Student: The target is the biotin carboxyl carrier protein of acetyl-CoA carboxylase from Rhodococcus.

Target sequence: MAASIAAAPAPAAPPAVDTTGCIEVRAQTVGAFWVAPGPGEPPFVQVGQTVEAGQQIAIVEVMKLMNPVVTPQGGEIVQICATNADLVEFDQPLFLIRPTDG

Starting binder: QRYFEPEGLSPEERERMRRLNQAAARNGDVEALAEAVELIDDPDTQELFRDFQREYRRNPGGFRRPQRRFQRRYMERERRRRRRAQ

In silico complex, binder last:
Amino acid sequence: MAASIAAAPAPAAPPAVDTTGCIEVRAQTVGAFWVAPGPGEPPFVQVGQTVEAGQQIAIVEVMKLMNPVVTPQGGEIVQICATNADLVEFDQPLFLIRPTDG
Amino acid sequence: QRYFEPEGLSPEERERMRRLNQAAARNGDVEALAEAVELIDDPDTQELFRDFQREYRRNPGGFRRPQRRFQRRYMERERRRRRRAQ
């Protein structure tokens, strides 16, 4: 049920989400945050989805250059911390991921 | 394709652009941002960058706000261009 609110993480990271042991994937530059590969396309990932190390999970667009956002570790998407089509800043959290203890 | 990619840039130039944009954002490196703008070679983008430089000069300790404004104005102009191209 959380997938429908994945694009609105800023106001109150839900107190029900335990972030202990999670890693943050942060923006490497300022730019437009895109959750999908194109207009009308399904999102790269949703909250609750399992991802693998190196998997692309978003785009940050800077001056027409599409920079893939990749996860450094496999795990579960716990939260999407930024809003689609919104401007994000350097070092802004974009995702919380609970790593897999493989 | 999905979203647009810069035309006329080689893979090497795209990687250089990536590094320059990251350096500008991470370190407030105005020279890196200037170089990235020159690689785009777009008069509208150069105009926005002159506005950025003017703002930055008035507040040399504040890189984030003028960079954010520069990028927001760039995004707005790209939205207009994309609508016209359709």
């Amino acid at each position: 049920m959380a997938a429908s609110i994945a694009a609105a993480p800023a106001p109150a990271a839900p107190p029900a989400v335990d972030t202990t042991g999670c890693i943050e994937v942060r923006a490497q530059t300022v730019g437009a945050f895109w959750v999908a590969p194109g207009p009308g396309e399904p999102p790269f990932v949703q909250v609750g989805q399992t991802v693998e190390a190196g998997q692309q999970i978003a785009i940050v667009e800077v001056m027409k250059l599409m920079n893939p956002v990749v996860t450094p570790q496999g795990g579960e998407i716990v939260q999407i911390c930024a809003t689609n089509a919104d401007l994000v800043e350097f070092d802004q959290p974009l995702f919380l991921i609970r790593p897999t203890d493989g | 394709q999905r979203y647009f990619e810069p035309e006329g840039l080689s893979p090497e130039e795209r990687e250089r652009m990536r590094r320059l944009n990251q350096a500008a954002a991470r370190n407030g490196d105005v020279e890196a941002l200037a170089e990235a703008v020159e690689l785009i070679d777009d008069p509208d983008t150069q105009e926005l960058f002159r506005d950025f430089q003017r703002e930055y000069r008035r507040n040399p300790g504040g890189f984030r706000r003028p960079q954010r404004r520069f990028q927001r104005r760039y995004m707005e102009r790209e939205r207009r261009r994309r609508r016209r191209a359709q």

Tutor: All structures here, and all verdicts on whether binding rises, falls or holds, are computed rather than measured.

Student: The first step mutates the binder: F to A at position 4, Q to A at 67 and R to E at 68. F4 grazes target K64 and M66, Q67 rests on target V30, and R68 forms a salt bridge with target E89. Is tighter binding predicted?

Tutor: No, weaker, and the binder cannot be placed reliably. Glutamate may repel target E89, but the mutations are not tested separately. The starting design remains our template, the best so far.

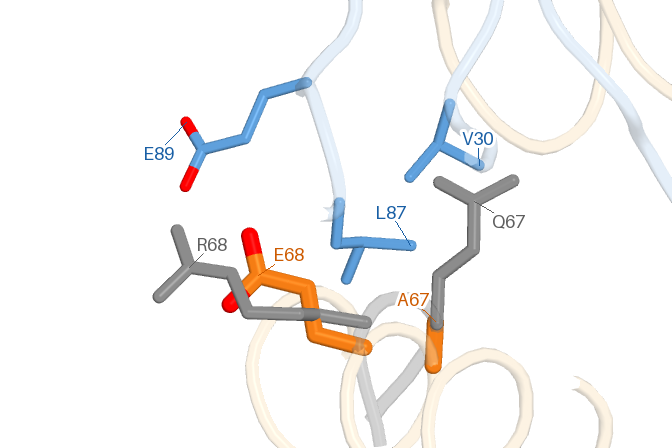
Binder mutations R68E and Q67A near target V30, L87 and E89, with old side chains gray, new ones orange and target residues blue. Here and below, any dashes link polar atoms that lie close in one sampled model; a bond that most other predictions lack is treated as absent in the text.

Student: Categorise R to L at position 2, R to L at 18 and N to D at 21. R2 skims the target's P37 loop, R18 hydrogen-bonds to target N67, and N21 has a backbone hydrogen bond with target T29.

Tutor: Predicted to be affinity-reducing, with an uncertain pose. Leucine cannot replace arginine's hydrogen bond, which may contribute.

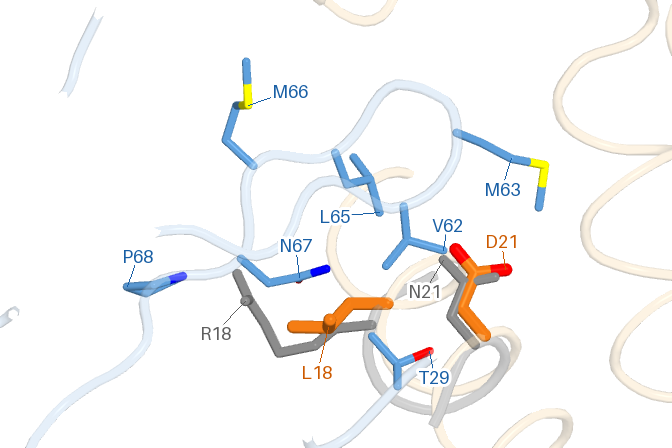
N21D and R18L near target T29, V62 and N67.

Student: Take N to Y at position 21 and E to Q at 78. N21 sits against target T29 and V62, and E78 pairs with target K64. Tighter or looser?

Tutor: Far looser in the prediction, with no dependable pose. Tyrosine may crowd the site, while glutamine gives up the charge pairing.

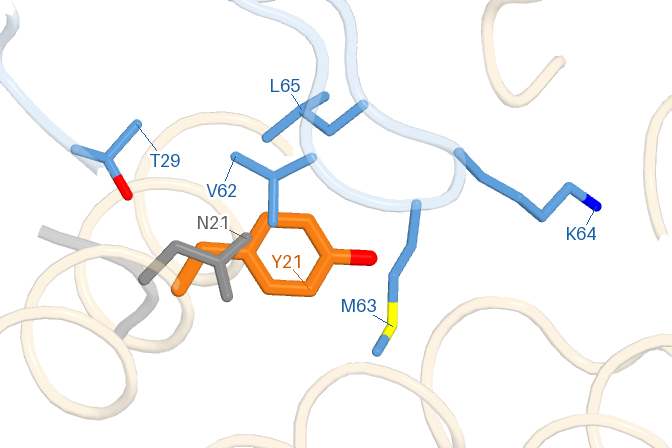
N21Y near target T29, V62 and M63.

Student: R14, in the first helix, leans on target L65. Does R to M at position 14 destabilise the association?

Tutor: No, computed stability is about the same, so the template stays. Methionine also lies against target L65, suggesting that a long nonpolar stretch matters here more than charge.

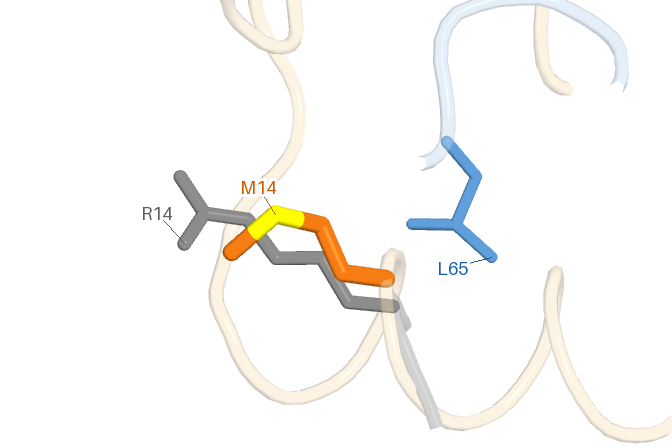
R14M beside target L65.

Student: Do E to N at position 5, A to Q at 25 and R to K at 64 tighten binding? E5 brushes target K64 and M66, A25 nestles against target T29 and F90, and R64 just reaches target E89.

Tutor: No, predicted binding is much weaker and the placement unreliable. Glutamine may be too large for alanine's spot, though the other mutations could share the blame.

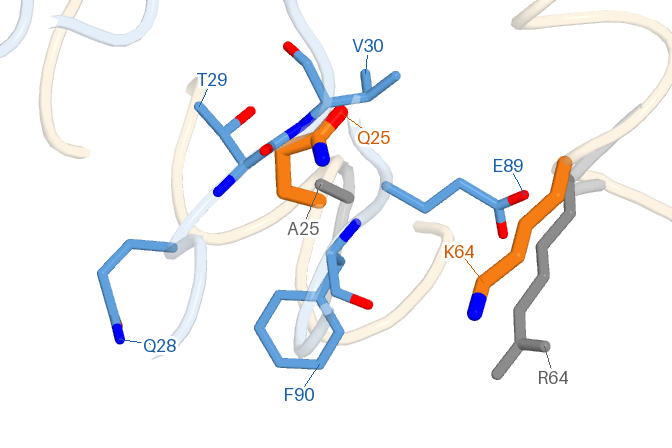
A25Q and R64K near target T29, E89 and F90, with the variant laid onto the earlier design's pose.

Student: Y3 spreads across target W34, P37, G38, P39 and M66. How would you categorise Y to R at position 3?

Tutor: Affinity-neutral by prediction, and not adopted. Arginine keeps no steady hold on the target, so the contacts do not explain the tolerance.

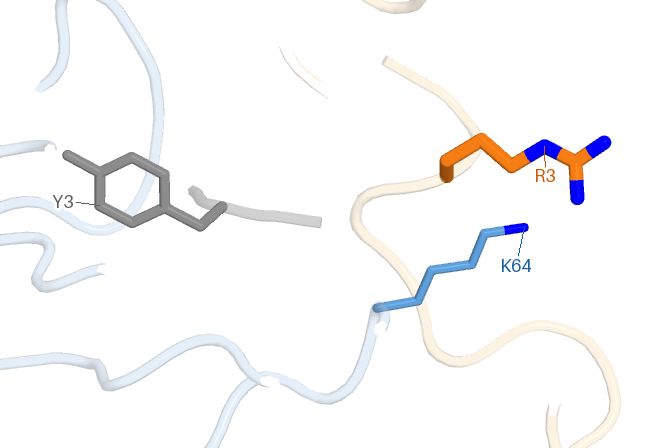
Y3R with target K64, the old binder laid onto the new pose.

Student: Does A to F at position 25, against target T29 and F90, bind more tightly or more loosely?

Tutor: More loosely, the prediction says, with no trustworthy pose. As with glutamine, the likely trouble is bulk where the helix runs close to the target.

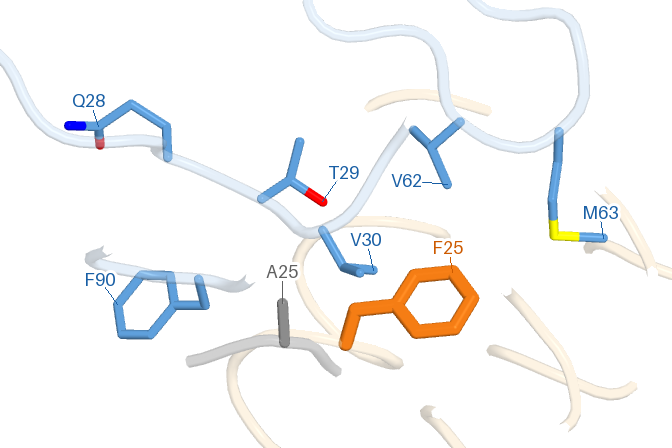
A25F near target Q28, T29 and F90.

Student: In the fourth helix, Q67 and Q71 both touch target V30. Do Q to L at position 67 and Q to M at 71 make the association less stable?

Tutor: No, it is predicted to be far more stable, and this becomes the template. Both new residues cover target V30, and M71 also reaches target L87. Hydrophobic side chains probably bury this patch more cheaply than amides, which must shed bound water. The credit belongs to the pair.

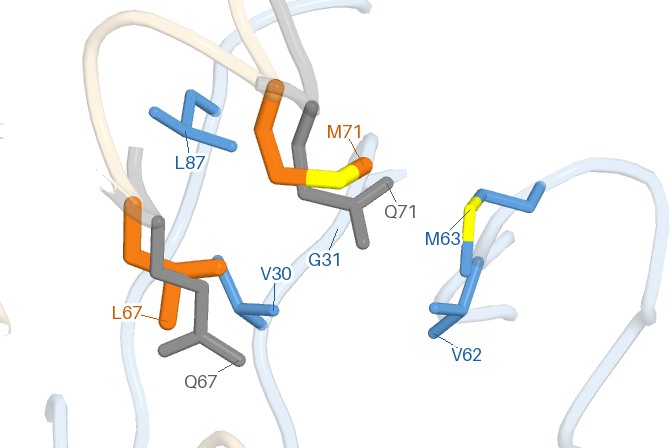
Q71M and Q67L around target V30, V62, M63 and L87.

Student: Next come Q to P at position 1, R to P at 2 and E to N at 78. Q1 and R2 skim the loop around target G38, and E78 now only grazes target K64. Is binding tighter?

Tutor: No, it is predicted to be much weaker. P1 and N78 have no steady partner, P2 makes only faint contact, and the first helix loses R14's contact with target L65 and R18's bond to target N67. Consecutive prolines may constrain the tail and shift the pose.

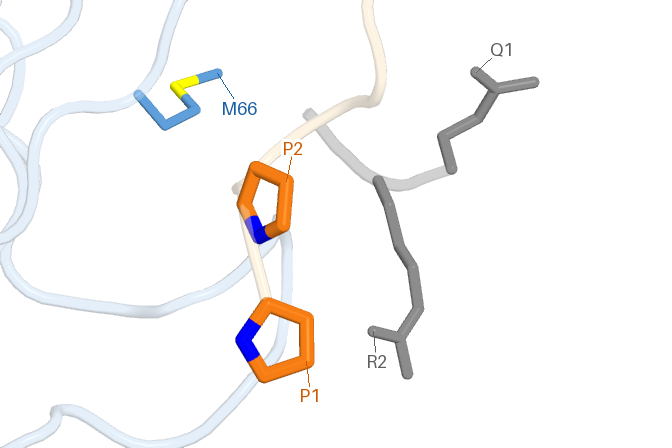
R2P and Q1P with target M66, the old binder laid onto the new pose.

Student: Categorise E to N at position 78 alone, at that light contact with target K64.

Tutor: Affinity-reducing in the prediction, so E78 stays. Asparagine only brushes target E61 and K64. Losing the attraction to lysine may hurt in this setting.

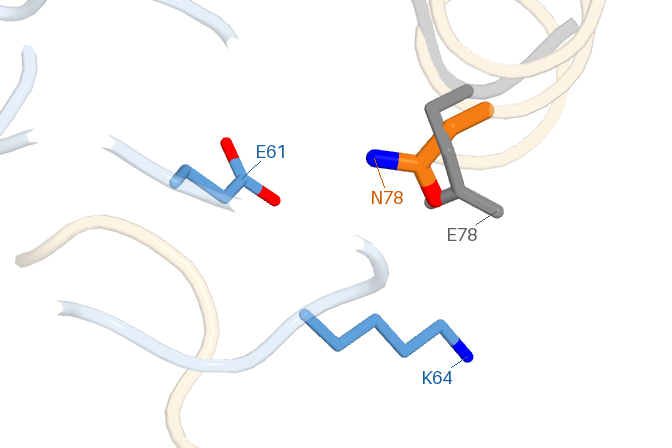
E78N near target E61 and K64.

Student: P6, in the opening loop, lies against target K64 and L65. Is P to I at position 6 tighter or looser?

Tutor: Tighter, as modelled, giving a new template. I6 rests on target K64 and forms a backbone-to-backbone hydrogen bond with it, while E78 regains its salt bridge to that lysine. Isoleucine has the backbone NH that proline lacks, which may help here.

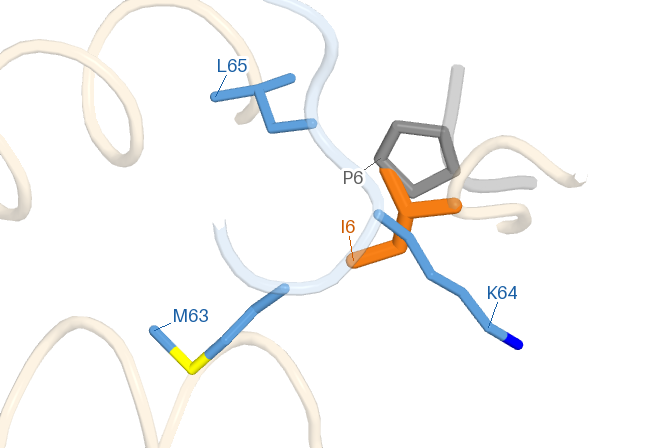
P6I beside target M63, K64 and L65.

Student: Do F to P at position 4, Y to V at 74 and E to N at 78 destabilise the association? F4 brushes target E61, K64 and M66, Y74 covers target M63, and E78 has that salt bridge.

Tutor: No, predicted stability improves, and all three enter the template. P4 stays peripheral, V74 keeps contact with target M63, and N78 lies along target K64. Binder Q1 and Y3 gain backbone hydrogen bonds with target E41 and P37, so proline may set the loop favorably. E to N did harm alone in an earlier template, so either its companions outweigh it or its effect depends on context.

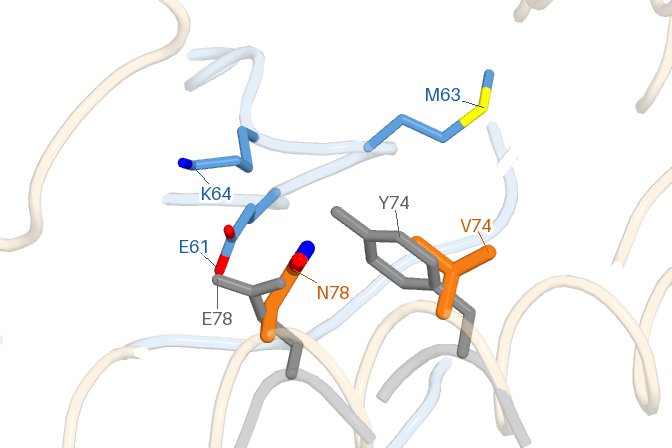
E78N and Y74V near target E61, M63 and K64.

Student: Y3 lies over target W34 and P37 through P39. Does Y to F at position 3 tighten binding?

Tutor: No, predicted binding is essentially unchanged, and Y3 stays. Phenylalanine covers the same surface, keeps the backbone bond and adds target M66, so the hydroxyl seems dispensable.

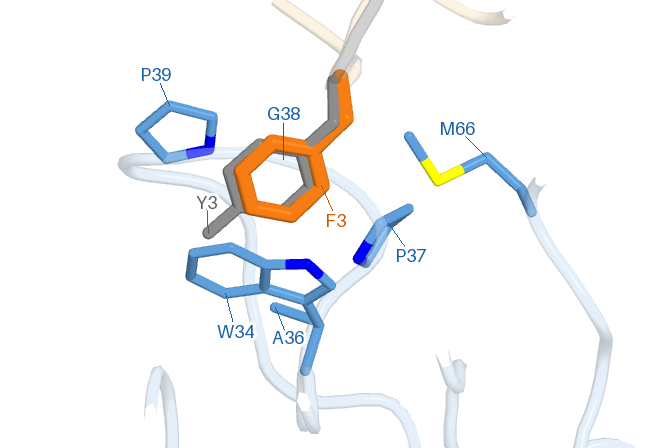
Y3F against target W34, P37, P39 and M66.

Student: Categorise Q to P at position 1, where Q1 has a backbone hydrogen bond with target E41.

Tutor: Predicted affinity-neutral, and not kept. Proline loses the bond and merely skims the target loop. A bond at an exposed chain end is probably worth little.

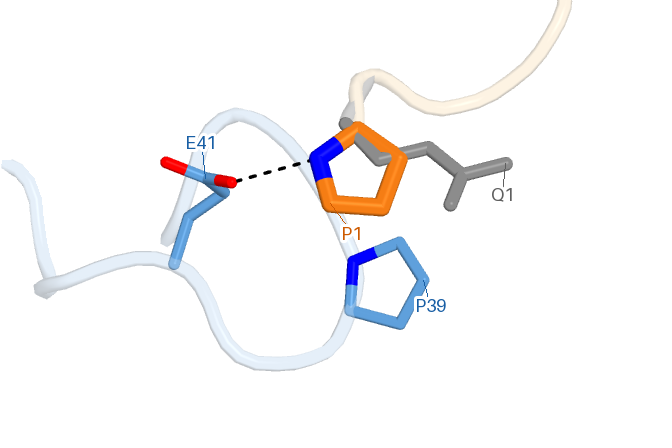
Q1P near target P39 and E41.

Student: Consider E to I at position 5, R to V at 18 and R to N at 64. E5 touches target M66, R18 bonds to target N67, and R64 pairs with target E89. Tighter or looser?

Tutor: Much looser, by prediction. I5 leaves target M66, V18 hardly reaches target N67, and N64 has no steady partner. Losing the arginines' reach and polar interactions plausibly hurts, though no single mutation is isolated.

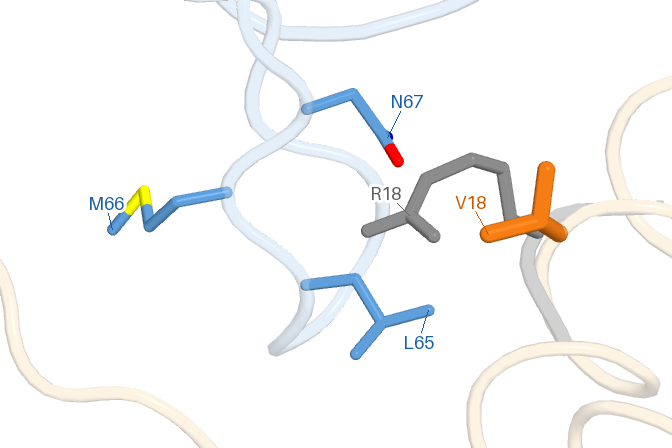
R18V near target L65, M66 and N67.

Student: Do Y to R at position 3, over the target's W34 and P37 loop, and N to L at 78, against target K64, make the association less stable?

Tutor: Yes, it is computed to be less stable. R3 keeps the backbone bond but covers less of the loop, and L78 still touches target K64. Binder R64 and R72 lose salt bridges to target E89 and D86. Since R3 was tolerated earlier, the cause could be leucine or the changed template.

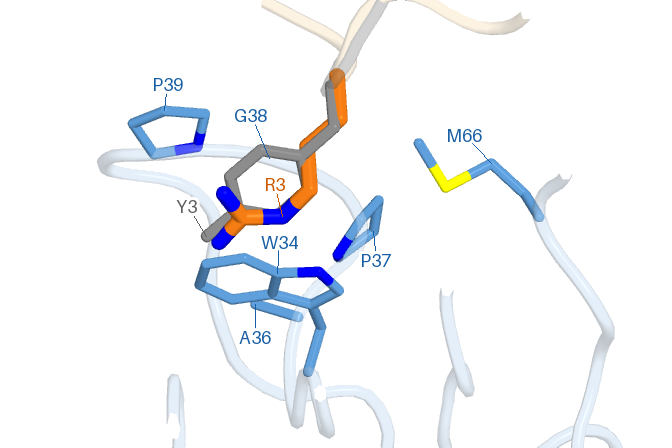
Y3R near target W34, P37 and P39.

Student: What of Q to R at position 1, R to F at 18 and R to K at 68? The old residues bond to target E41, N67 and E89, respectively. Is binding tighter?

Tutor: No, the prediction is far weaker. R1 loses its bond, K68 keeps the salt bridge, and F18 touches target Q28 and N67 without hydrogen bonding. Every variant replacing R18 has fared worse, which suggests that its bond matters, though other mutations always came along.

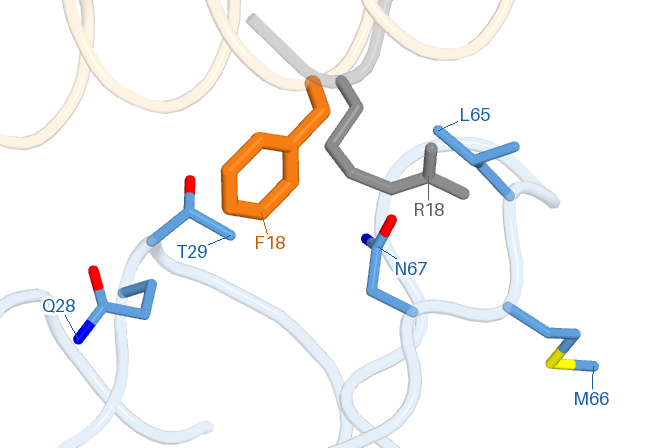
R18F near target Q28, T29 and N67.

Student: Categorise Q to P at position 1 together with Y to F at 3, which sit at target E41 and the W34 patch.

Tutor: Affinity-neutral in the prediction, like each alone, so the template holds. P1 drops the bond to target E41, while F3 preserves the ring contacts.

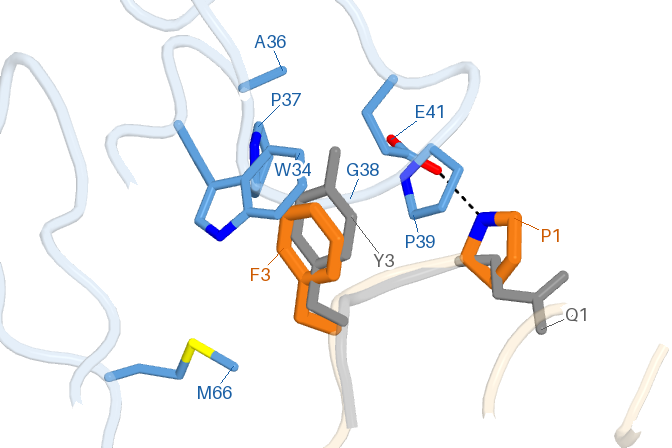
Y3F and Q1P near target W34, P37, P39 and E41.

Student: Now I to P at position 6, I to L at 40 and Q to K at 46. I6 has its backbone bond with target K64, I40 touches target M63, and Q46 has no steady partner. Tighter or looser?

Tutor: Neither; predicted binding is about the same, and none is kept. L40 still meets target M63, and K46 remains unengaged. P6 touches target K64 without the hydrogen bond, while binder D42 gains a salt bridge to that lysine. Perhaps this compensates, or the bond matters less in this template.

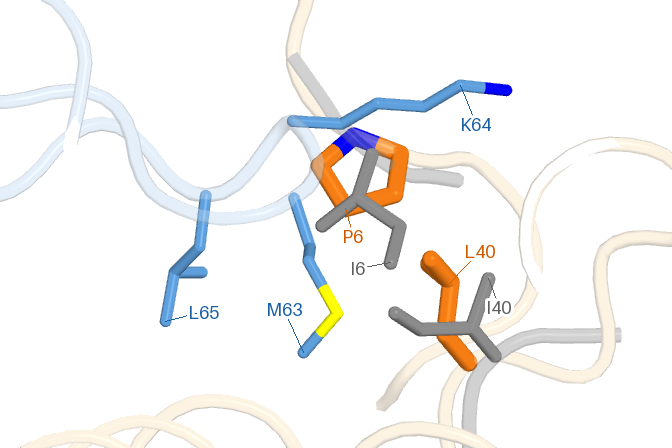
I6P and I40L near target M63, K64 and L65.

Student: Which design is best overall, and what does this target want?

Tutor: The best is the template carrying P4, I6, L67, M71, V74 and N78, predicted to bind far better than the start, with a confidently modelled interface.

Final binder: QRYPEIEGLSPEERERMRRLNQAAARNGDVEALAEAVELIDDPDTQELFRDFQREYRRNPGGFRRPLRRFMRRVMERNRRRRRRAQ

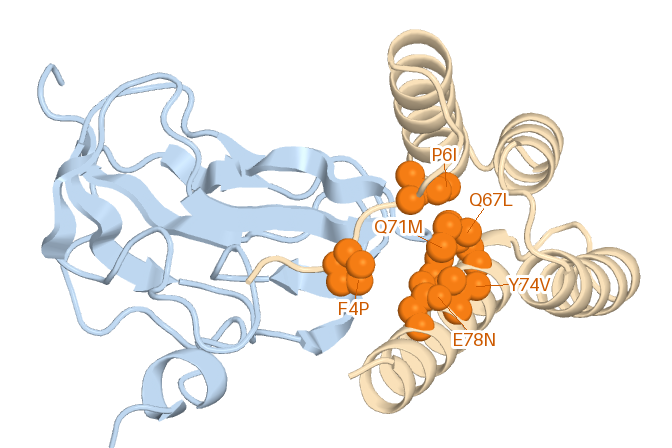
The whole final complex, with the target pale blue, the binder pale orange and side chains that differ from the start as orange spheres.

Tutor: The predictions favor a hydrophobic centre. Binder L67 and M71, which together brought the largest gain, cover target V30. Binder M17, I40, F70, M71 and V74 surround target M63, and M75 meets target A32 and L87.

In the opening loop, they favor isoleucine at 6, bonded through its backbone to target K64, although proline is tolerated in one later combination. Either tyrosine or phenylalanine suits position 3 over target W34, and position 1 is forgiving.

Around the rim, the favored design keeps long polar side chains: binder R18 for target N67, R64 and R68 for target E89, and R82 for target E61. Position 78 depends on its context.

The predictions argue most directly against bulk at binder position 25. On evidence from combined mutations only, they also discourage replacing N21, making position 18 hydrophobic, putting an acid at 68, or placing prolines at both 1 and 2.